Mutations at the interface between a nanobody and adenylate kinase

The starting design is a 115-residue nanobody modelled against adenylate kinase from Thermobifida fusca. All structures and binding changes described here are computed predictions rather than experimental observations.

Target sequence: MRVVLVGPPGAGKGTQAQILASKLSIPKVSTGDIFRANVSGGTELGKKAQAYMDRGDLVPDEITNAMVRDRLAEDDARAGFLLDGFPRNLAQAETLDEMLADLGVKLDVVLELVVDEEEVIRRLAERARIDNRSDDNEETIRHRLVVYREQTAPLVSFYEKRGLLEKIDAVGPIEEVTQRAMTALKSRA

Starting nanobody: QLQLVESGGGLVQAGGSMRLSCAASRNFFPDDMGWHRQAPGKQRELVAKIDWFSIEYADSVKGRFTISRDNTKNTVYLQMNSLKVEDTAVYYCAARKEDDEDRYWGQGTQVTVSS

Predicted structure:
Amino acid sequence: MRVVLVGPPGAGKGTQAQILASKLSIPKVSTGDIFRANVSGGTELGKKAQAYMDRGDLVPDEITNAMVRDRLAEDDARAGFLLDGFPRNLAQAETLDEMLADLGVKLDVVLELVVDEEEVIRRLAERARIDNRSDDNEETIRHRLVVYREQTAPLVSFYEKRGLLEKIDAVGPIEEVTQRAMTALKSRA
Amino acid sequence: QLQLVESGGGLVQAGGSMRLSCAASRNFFPDDMGWHRQAPGKQRELVAKIDWFSIEYADSVKGRFTISRDNTKNTVYLQMNSLKVEDTAVYYCAARKEDDEDRYWGQGTQVTVSS
Repeated sequence: MRVVLVGPPGAGKGTQAQILASKLSIPKVSTGDIFRANVSGGTELGKKAQAYMDRGDLVPDEITNAMVRDRLAEDDARAGFLLDGFPRNLAQAETLDEMLADLGVKLDVVLELVVDEEEVIRRLAERARIDNRSDDNEETIRHRLVVYREQTAPLVSFYEKRGLLEKIDAVGPIEEVTQRAMTALKSRA
Repeated sequence: QLQLVESGGGLVQAGGSMRLSCAASRNFFPDDMGWHRQAPGKQRELVAKIDWFSIEYADSVKGRFTISRDNTKNTVYLQMNSLKVEDTAVYYCAARKEDDEDRYWGQGTQVTVSS
């Protein structure tokens, strides 16, 4: 099973990624883990990426794409994977299709975690109040959710048009969200 | 017991420059690192954030401040140029390993910009 997971801030994406990957017996492939492995391992790609970050520059997509390609070609990812944090934009989504075609495989599903906006705002606002830190207010949180939706709309539309998108209600206990996700994944097996 | 320790703050004249540093106490490869600030009587606000793919700046500092990170030293930097009196605040380092985790925060460093 080859899965992409997407979702807004506060959706529990990382938590669900870990649980779902474990239940499917596939590696969780997060972009953070890929970068950490390359940078700490001192690979040529890691050194290139670090040079950009040292200057305060964005790491070019070419470097990121090469790191992902190397990771997906590893033996433990041969039977499947769950991608977390990649693709992040339409160009990367198209590149992912090319990577998978080169490997003779296809993406099976894209899970989109859909949140109750009011619940996310409530959770983030309560966390800020409890921590006695006021860097997030309701208006700022609402704005960040709007920005997220605008930035991801082309990506979601791309996968929806290809029949790959499954929207998962991410409201409620972790176990219930996991069950909804697993039900959708099984319908695609 | 991860700790984030800021340094480099102090007093600077308007139009001047200052560089803040924030080091993690042990190997810690967070997805994002950043700087927030809090002026007296105001809410803490994001100044700059850097992750693997993106760099974000508050509108008030774009073009004047530059964030960078050195993952081999577990350190994030904020280069502040063309400083204004309104940049006066306590600056806090922040880091988060993964999107769902709470942020780690430093204790803050005072930056005071005099006219």

Numbering runs sequentially along each chain, following no antibody scheme. In the nanobody's CDR1 loop, Phe29 and Asp31 meet Arg36 on a target helix. CDR2 lays Trp52, Phe53 and Ile55 across a partly nonpolar surface that includes target Phe35, Met53 and Leu58. The acidic CDR3 reaches target Lys28, Arg36 and Arg127, while the framework touches target Gln50, Met53, Arg133 and Asp135. Each step mutates the parent sequence, meaning the best design so far.

1. K97R/D100S changes Lys97, which lies against the like-charged target Arg36, and Asp100, which hydrogen-bonds to the target backbone from Lys13 to Thr15. Relative to the parent sequence, the pair is predicted to be neutral for binding. Arg97 remains near Arg36, and Ser100 finds no lasting partner. The aspartate's bonds seem dispensable, although new contacts elsewhere may compensate. Neither mutation is kept.

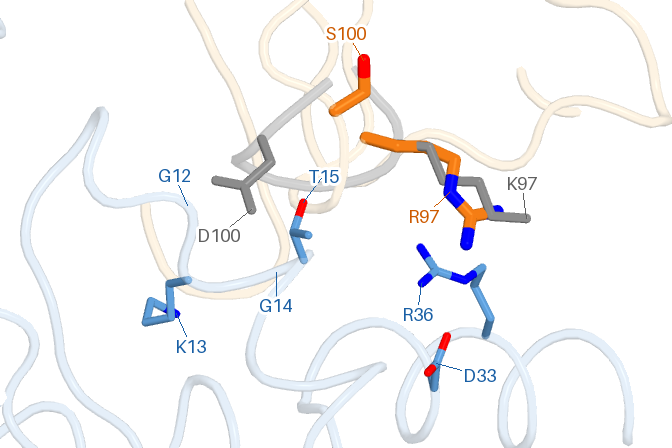
K97R/D100S near target Gly12 to Thr15 and Arg36, with old side chains gray, new ones orange and target residues blue. These views use one predicted model apiece and draw its polar contacts as dashes; the text follows the consensus of the predictions, so the two can differ.

2. F29I/D100E replaces Phe29, which rests on target Arg36 and Ser40, and lengthens the backbone-binding Asp100. Benchmarked against the parent sequence, the variant ranks higher for predicted binding and becomes the new parent. Ile29 retains the Arg36 contacts, Glu100 has no steady partner, binder Phe28 settles against Arg36, and binder Glu98 bonds to target Ser30. The loops may fit better overall, but neither mutation can be credited alone.

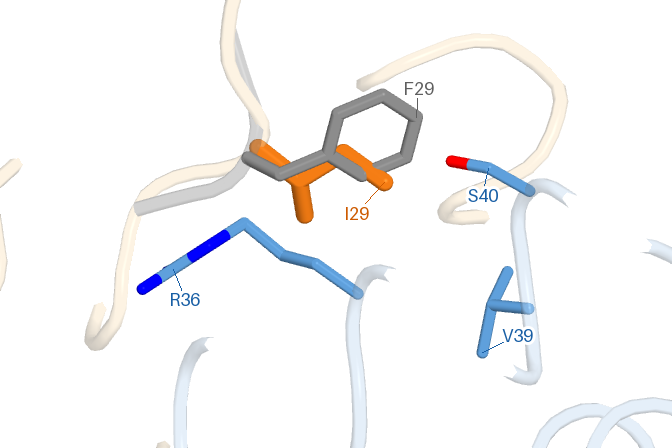
F29I beside target Arg36, Val39 and Ser40.

3. R103E reverses the charge of a CDR3 residue that forms salt bridges with target Asp135 and Asp136. If it is introduced, the predicted verdict for binding is no change. Glu103 pairs with target Arg133 instead, while binder Arg44 takes up Asp135. This mixed-charge loop apparently offers partners to either sign. The parent stands.

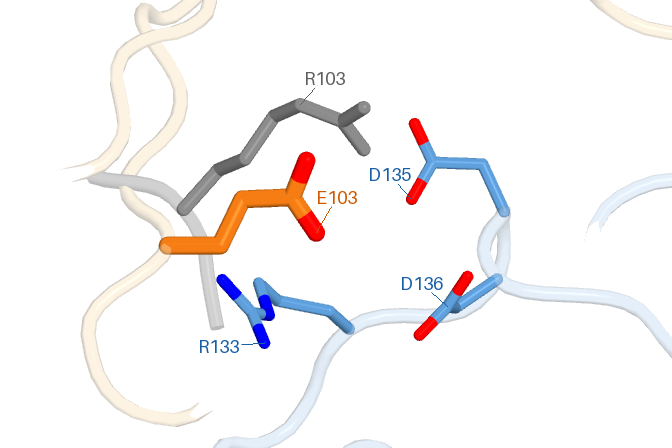
R103E beside target Arg133, Asp135 and Asp136.

4. D99N neutralizes a CDR3 aspartate that touches target Gly14 and lies near the like-charged target Asp84. The variant is expected to bind on par with the parent sequence. Asn99 only grazes Gly14, so lost packing may offset any relief from repulsion. Asp99 stays.

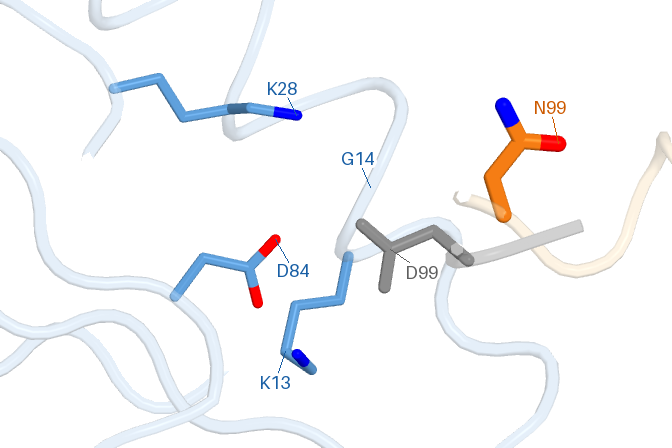
D99N with target Gly14, Lys28 and Asp84.

5. D31S removes the CDR1 carboxylate that pairs with target Arg36. According to the model, the variant probably binds as strongly as its parent. Ser31 scarcely reaches the arginine, while binder Ile29 gains contact with target Val39. The salt bridge thus seems expendable when a small polar residue takes its place. The mutation is not kept.

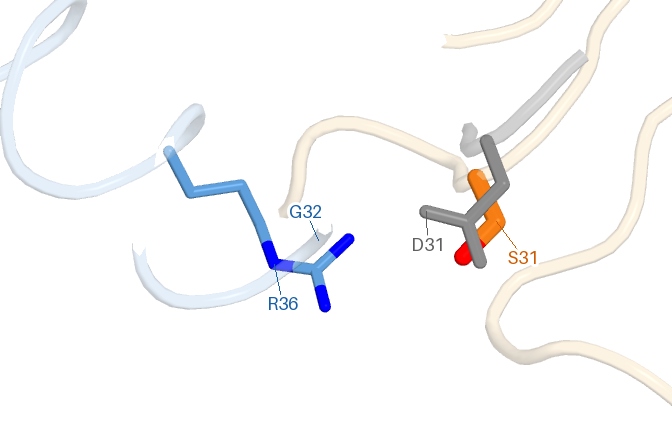
D31S next to target Gly32 and Arg36.

6. D31I/E98Q/D99E alters three acids: Asp31, paired with target Arg36; Glu98, bonded to target Lys28, Ser30 and Arg36; and Asp99, against target Gly14. Grafting these mutations onto the parent sequence loosens its predicted grip, and they are dropped. Ile31 and Gln98 merely brush Arg36, and Glu99 remains near target Asp84. Removing both acidic partners of Arg36 is a plausible cause, though the mutations' effects cannot be separated.

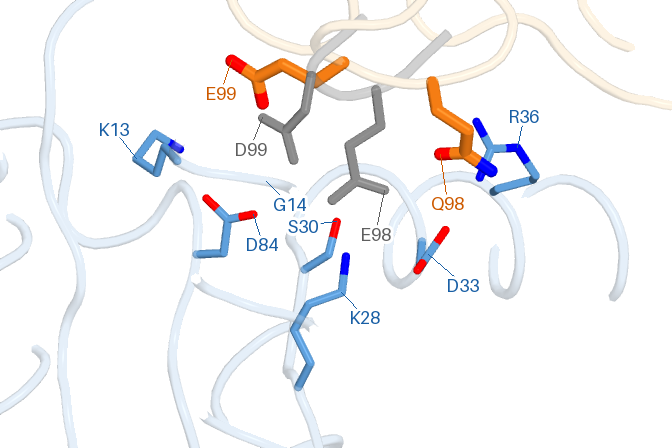
E98Q/D99E with target Gly14, Lys28, Ser30, Arg36 and Asp84.

7. D31Y puts an aromatic ring in place of the aspartate paired with target Arg36. Relative to the parent sequence, it is predicted to be severely detrimental to binding. The model yields no reliable placement for the nanobody, so new contacts cannot be assigned. Since serine is tolerated here, bulk is a likelier cause than lost charge. Asp31 stays.

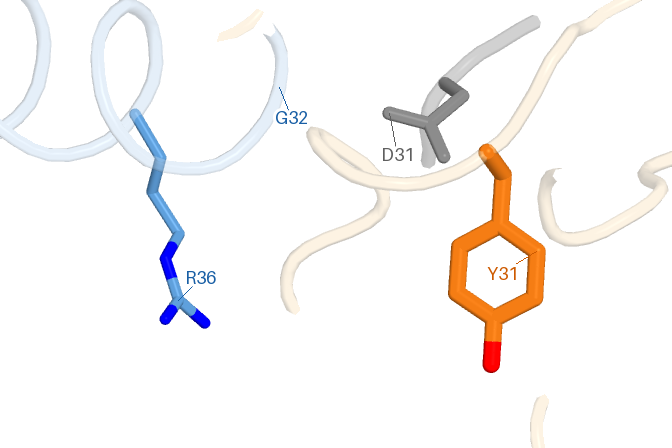
D31Y next to target Gly32 and Arg36.

8. E101P places a rigid residue in CDR3, where Glu101 leans on target Leu124. Benchmarked against the parent sequence, the variant ranks about equally for predicted binding. Pro101 lies against target Arg127. Binder Arg44 gains a salt bridge to target Asp135 as binder Glu98 loses one to target Arg36, perhaps an even trade. The parent stands.

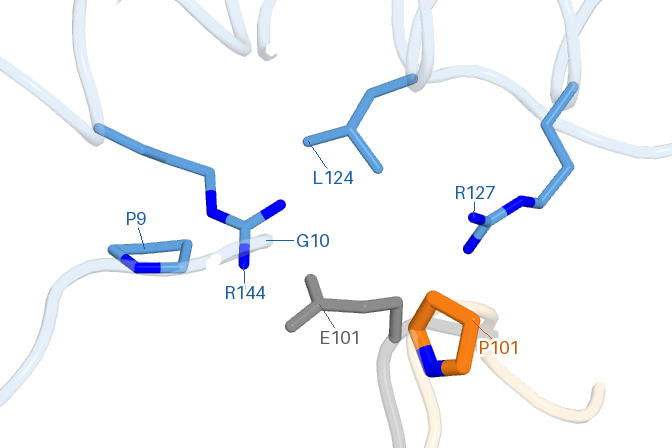
E101P near target Leu124 and Arg127.

9. P30Y/I50E/I55L changes Pro30 and Ile50, which skim target Arg36 and Met53 respectively, and Ile55, which covers target Gly56 to Leu58. If all three are introduced, the computed verdict for binding is no change. Tyr30 and Glu50 remain peripheral, which may explain why such different side chains are tolerated, and Leu55 preserves most of the loop contact. None is kept.

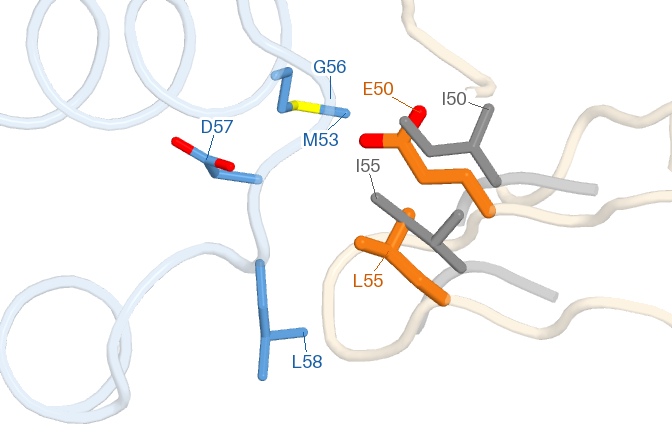
I50E/I55L beside target Met53 and Gly56 to Leu58.

10. F53W/I55Y/D99Q enlarges Phe53, which contacts target Thr31, Phe35 and Arg88, and Ile55, on the target's Gly56 loop; it also replaces Asp99 beside target Gly14. The variant is expected to show binding on par with the parent sequence. Trp53 hydrogen-bonds to Thr31 and Tyr55 to the loop backbone, while Gln99 has no stable contact. The added bonds may only repay the cost of displacing water. The parent stands.

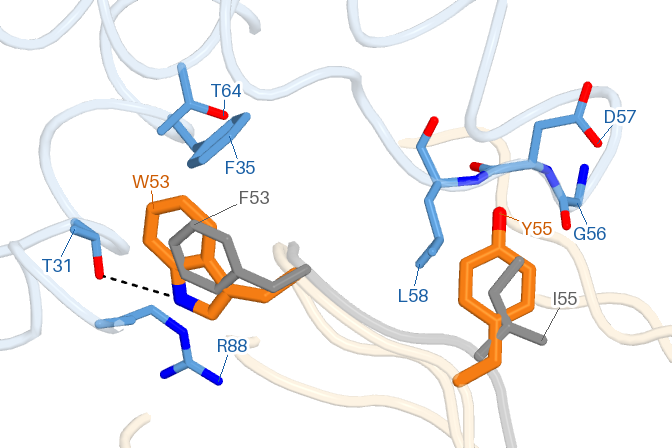
F53W/I55Y against target Thr31, Phe35, Gly56 to Leu58 and Arg88.

11. F53Y adds a hydroxyl to the CDR2 ring lying among target Thr31, Phe35 and Arg88. In the model, the variant probably binds as strongly as before. Tyr53 hydrogen-bonds to Thr31 and Arg88 but leaves Phe35, apparently exchanging nonpolar contact for polar contact of similar worth. It is not carried forward.

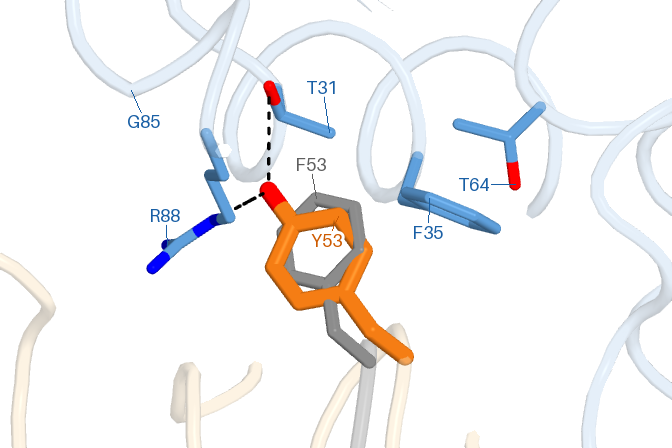
F53Y among target Thr31, Phe35 and Arg88.

12. F28Y/F53D/E101V involves all three loops: Phe28 on target Arg36, Phe53 beside target Arg88, and Glu101 on target Leu124. Grafting the set onto the parent sequence leaves its predicted grip unchanged. Tyr28 hydrogen-bonds to Arg36, Asp53 pairs with Arg88, and Val101 contacts target Pro9, Leu124 and Arg144. Losing the ring's packing at position 53 and two bonds from binder Glu98 may cancel these gains. The set is not kept.

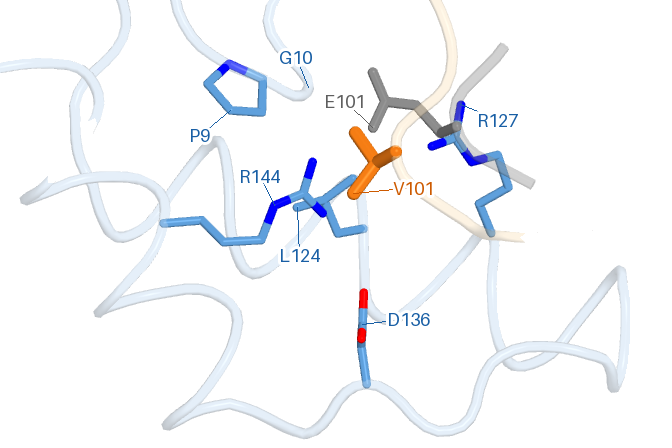
E101V near target Pro9, Leu124 and Arg144.

13. F28Y alone adds a hydroxyl to the CDR1 ring resting on target Arg36. Relative to the parent sequence, it is predicted to be slightly beneficial for binding. Tyr28 keeps the packing and adds a hydrogen bond to the arginine, a plausible source of the small gain because little else changes. This variant becomes the parent.

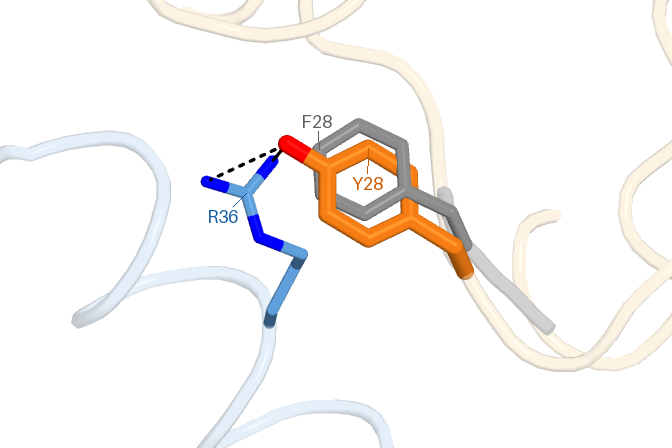
F28Y beside target Arg36.

14. F53Y/S54V/D99N changes Phe53, among target Thr31, Phe35, Thr64 and Arg88; Ser54, just within reach of target Leu58; and Asp99, on target Gly14. Benchmarked against the parent sequence, the variant ranks about equally for computed binding. Tyr53 loses Phe35, Val54 stays marginal, and Asn99 hydrogen-bonds to target Asp84. The exchanges appear to balance, as they do for F53Y and D99N singly. None is kept.

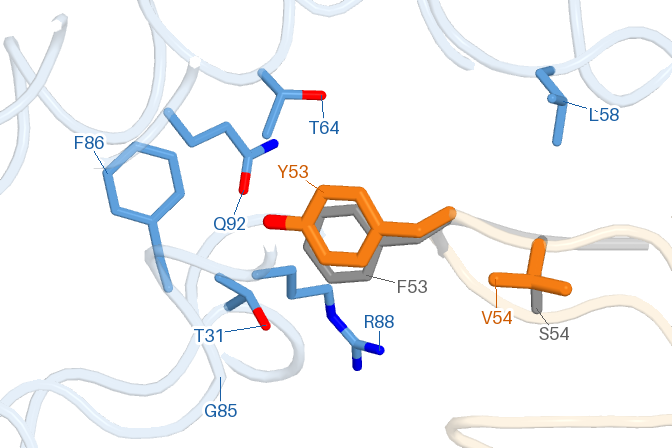
F53Y/S54V near target Thr31, Leu58, Thr64 and Arg88.

15. Y28F/F53Y/E98W removes the hydroxyl bonded to target Arg36, adds one near target Arg88, and replaces the glutamate bridging target Lys28 and Arg36. If these are introduced, the predicted verdict for binding is severe impairment, and no dependable arrangement of the complex emerges. Phe28 and Tyr53 each make little difference in other variants, so suspicion falls on Trp98, bulky and uncharged in a polar site, although it is not tested alone. The parent stands.

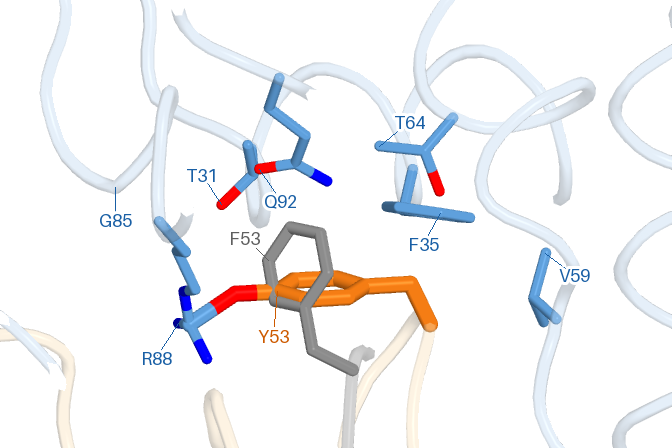
F53Y with target Thr31, Phe35, Thr64 and Arg88.

16. F53E/S54D/R103P replaces Phe53, beside target Phe35 and Arg88; Ser54, at the edge of target Leu58; and Arg103, paired with target Asp135. The variant is expected to show stronger binding than the parent sequence, and it takes over as parent. Binder Glu53 and Asp54 both form salt bridges to Arg88, and Glu53 also touches Phe35 and hydrogen-bonds to target Thr64. Pro103 rests on Asp135, which now pairs with binder Arg96. Two acids around Arg88 plausibly help, with glutamate long enough to retain packing that Asp53 loses in step 12, but no mutation's share is isolated.

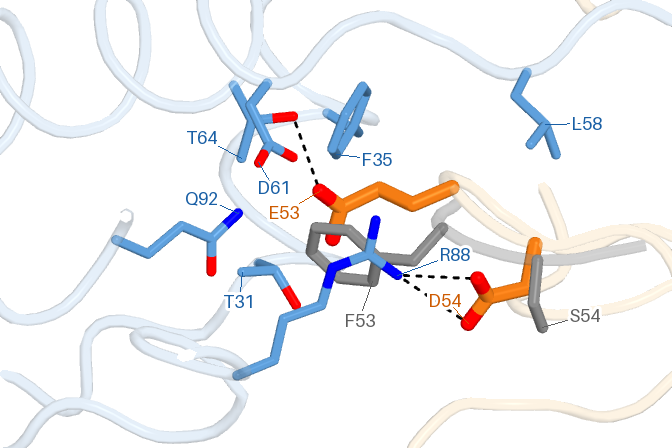
F53E/S54D with target Phe35, Asp61, Thr64 and Arg88.

17. E101N shortens and neutralizes a CDR3 residue that now only skirts target Gly10, Leu124, Arg127 and Asp135. By the model's estimate, the variant probably binds as strongly as its parent. Asn101 settles against Arg127, and its neighbors gain polar contacts, including two with target Arg133. These additions do not explain the unchanged result. Glu101 stays.

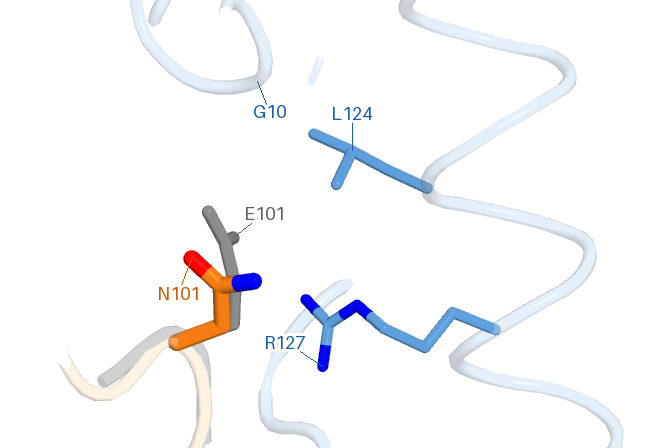
E101N near target Gly10, Leu124 and Arg127.

The best design is that of step 16. It carries F28Y/F29I/F53E/S54D/D100E/R103P and ranks far above the start in predicted binding, with a confidently modelled interface.

Final nanobody: QLQLVESGGGLVQAGGSMRLSCAASRNYIPDDMGWHRQAPGKQRELVAKIDWEDIEYADSVKGRFTISRDNTKNTVYLQMNSLKVEDTAVYYCAARKEDEEDPYWGQGTQVTVSS

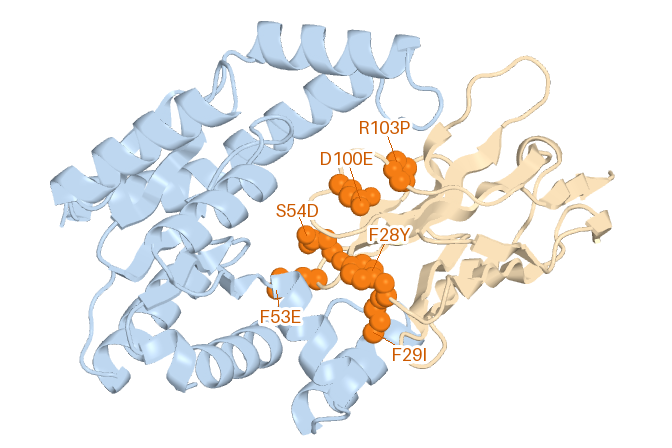
The final complex, with the target pale blue, the nanobody pale orange and side chains that differ from the start as orange spheres.

The predictions favor a binder that meets this target's basic residues with acids while preserving nonpolar contact nearby. Target Arg36 is the hub, surrounded by binder Tyr28, Ile29, Asp31, Trp52 and Glu98, with tyrosine slightly preferred to phenylalanine at position 28. Near target Arg88, binder position 53 accepts several aromatic and acidic side chains, and the best combination has glutamate there beside aspartate at 54. Binder Trp52, the Asp102 side chain facing target Arg127, and the framework contacts with target Gln50 and Met53 appear in both the starting and final designs, though no mutation tests them.

Binder positions 55, 99 to 101 and 103 tolerate varied chemistry, and extra hydrogen bonds alone seldom raise predicted binding. The changes to avoid are a bulky ring at binder position 31 and, judging from combined mutations, replacement of the acid at 98, whether by a large aromatic residue or together with the acid at 31.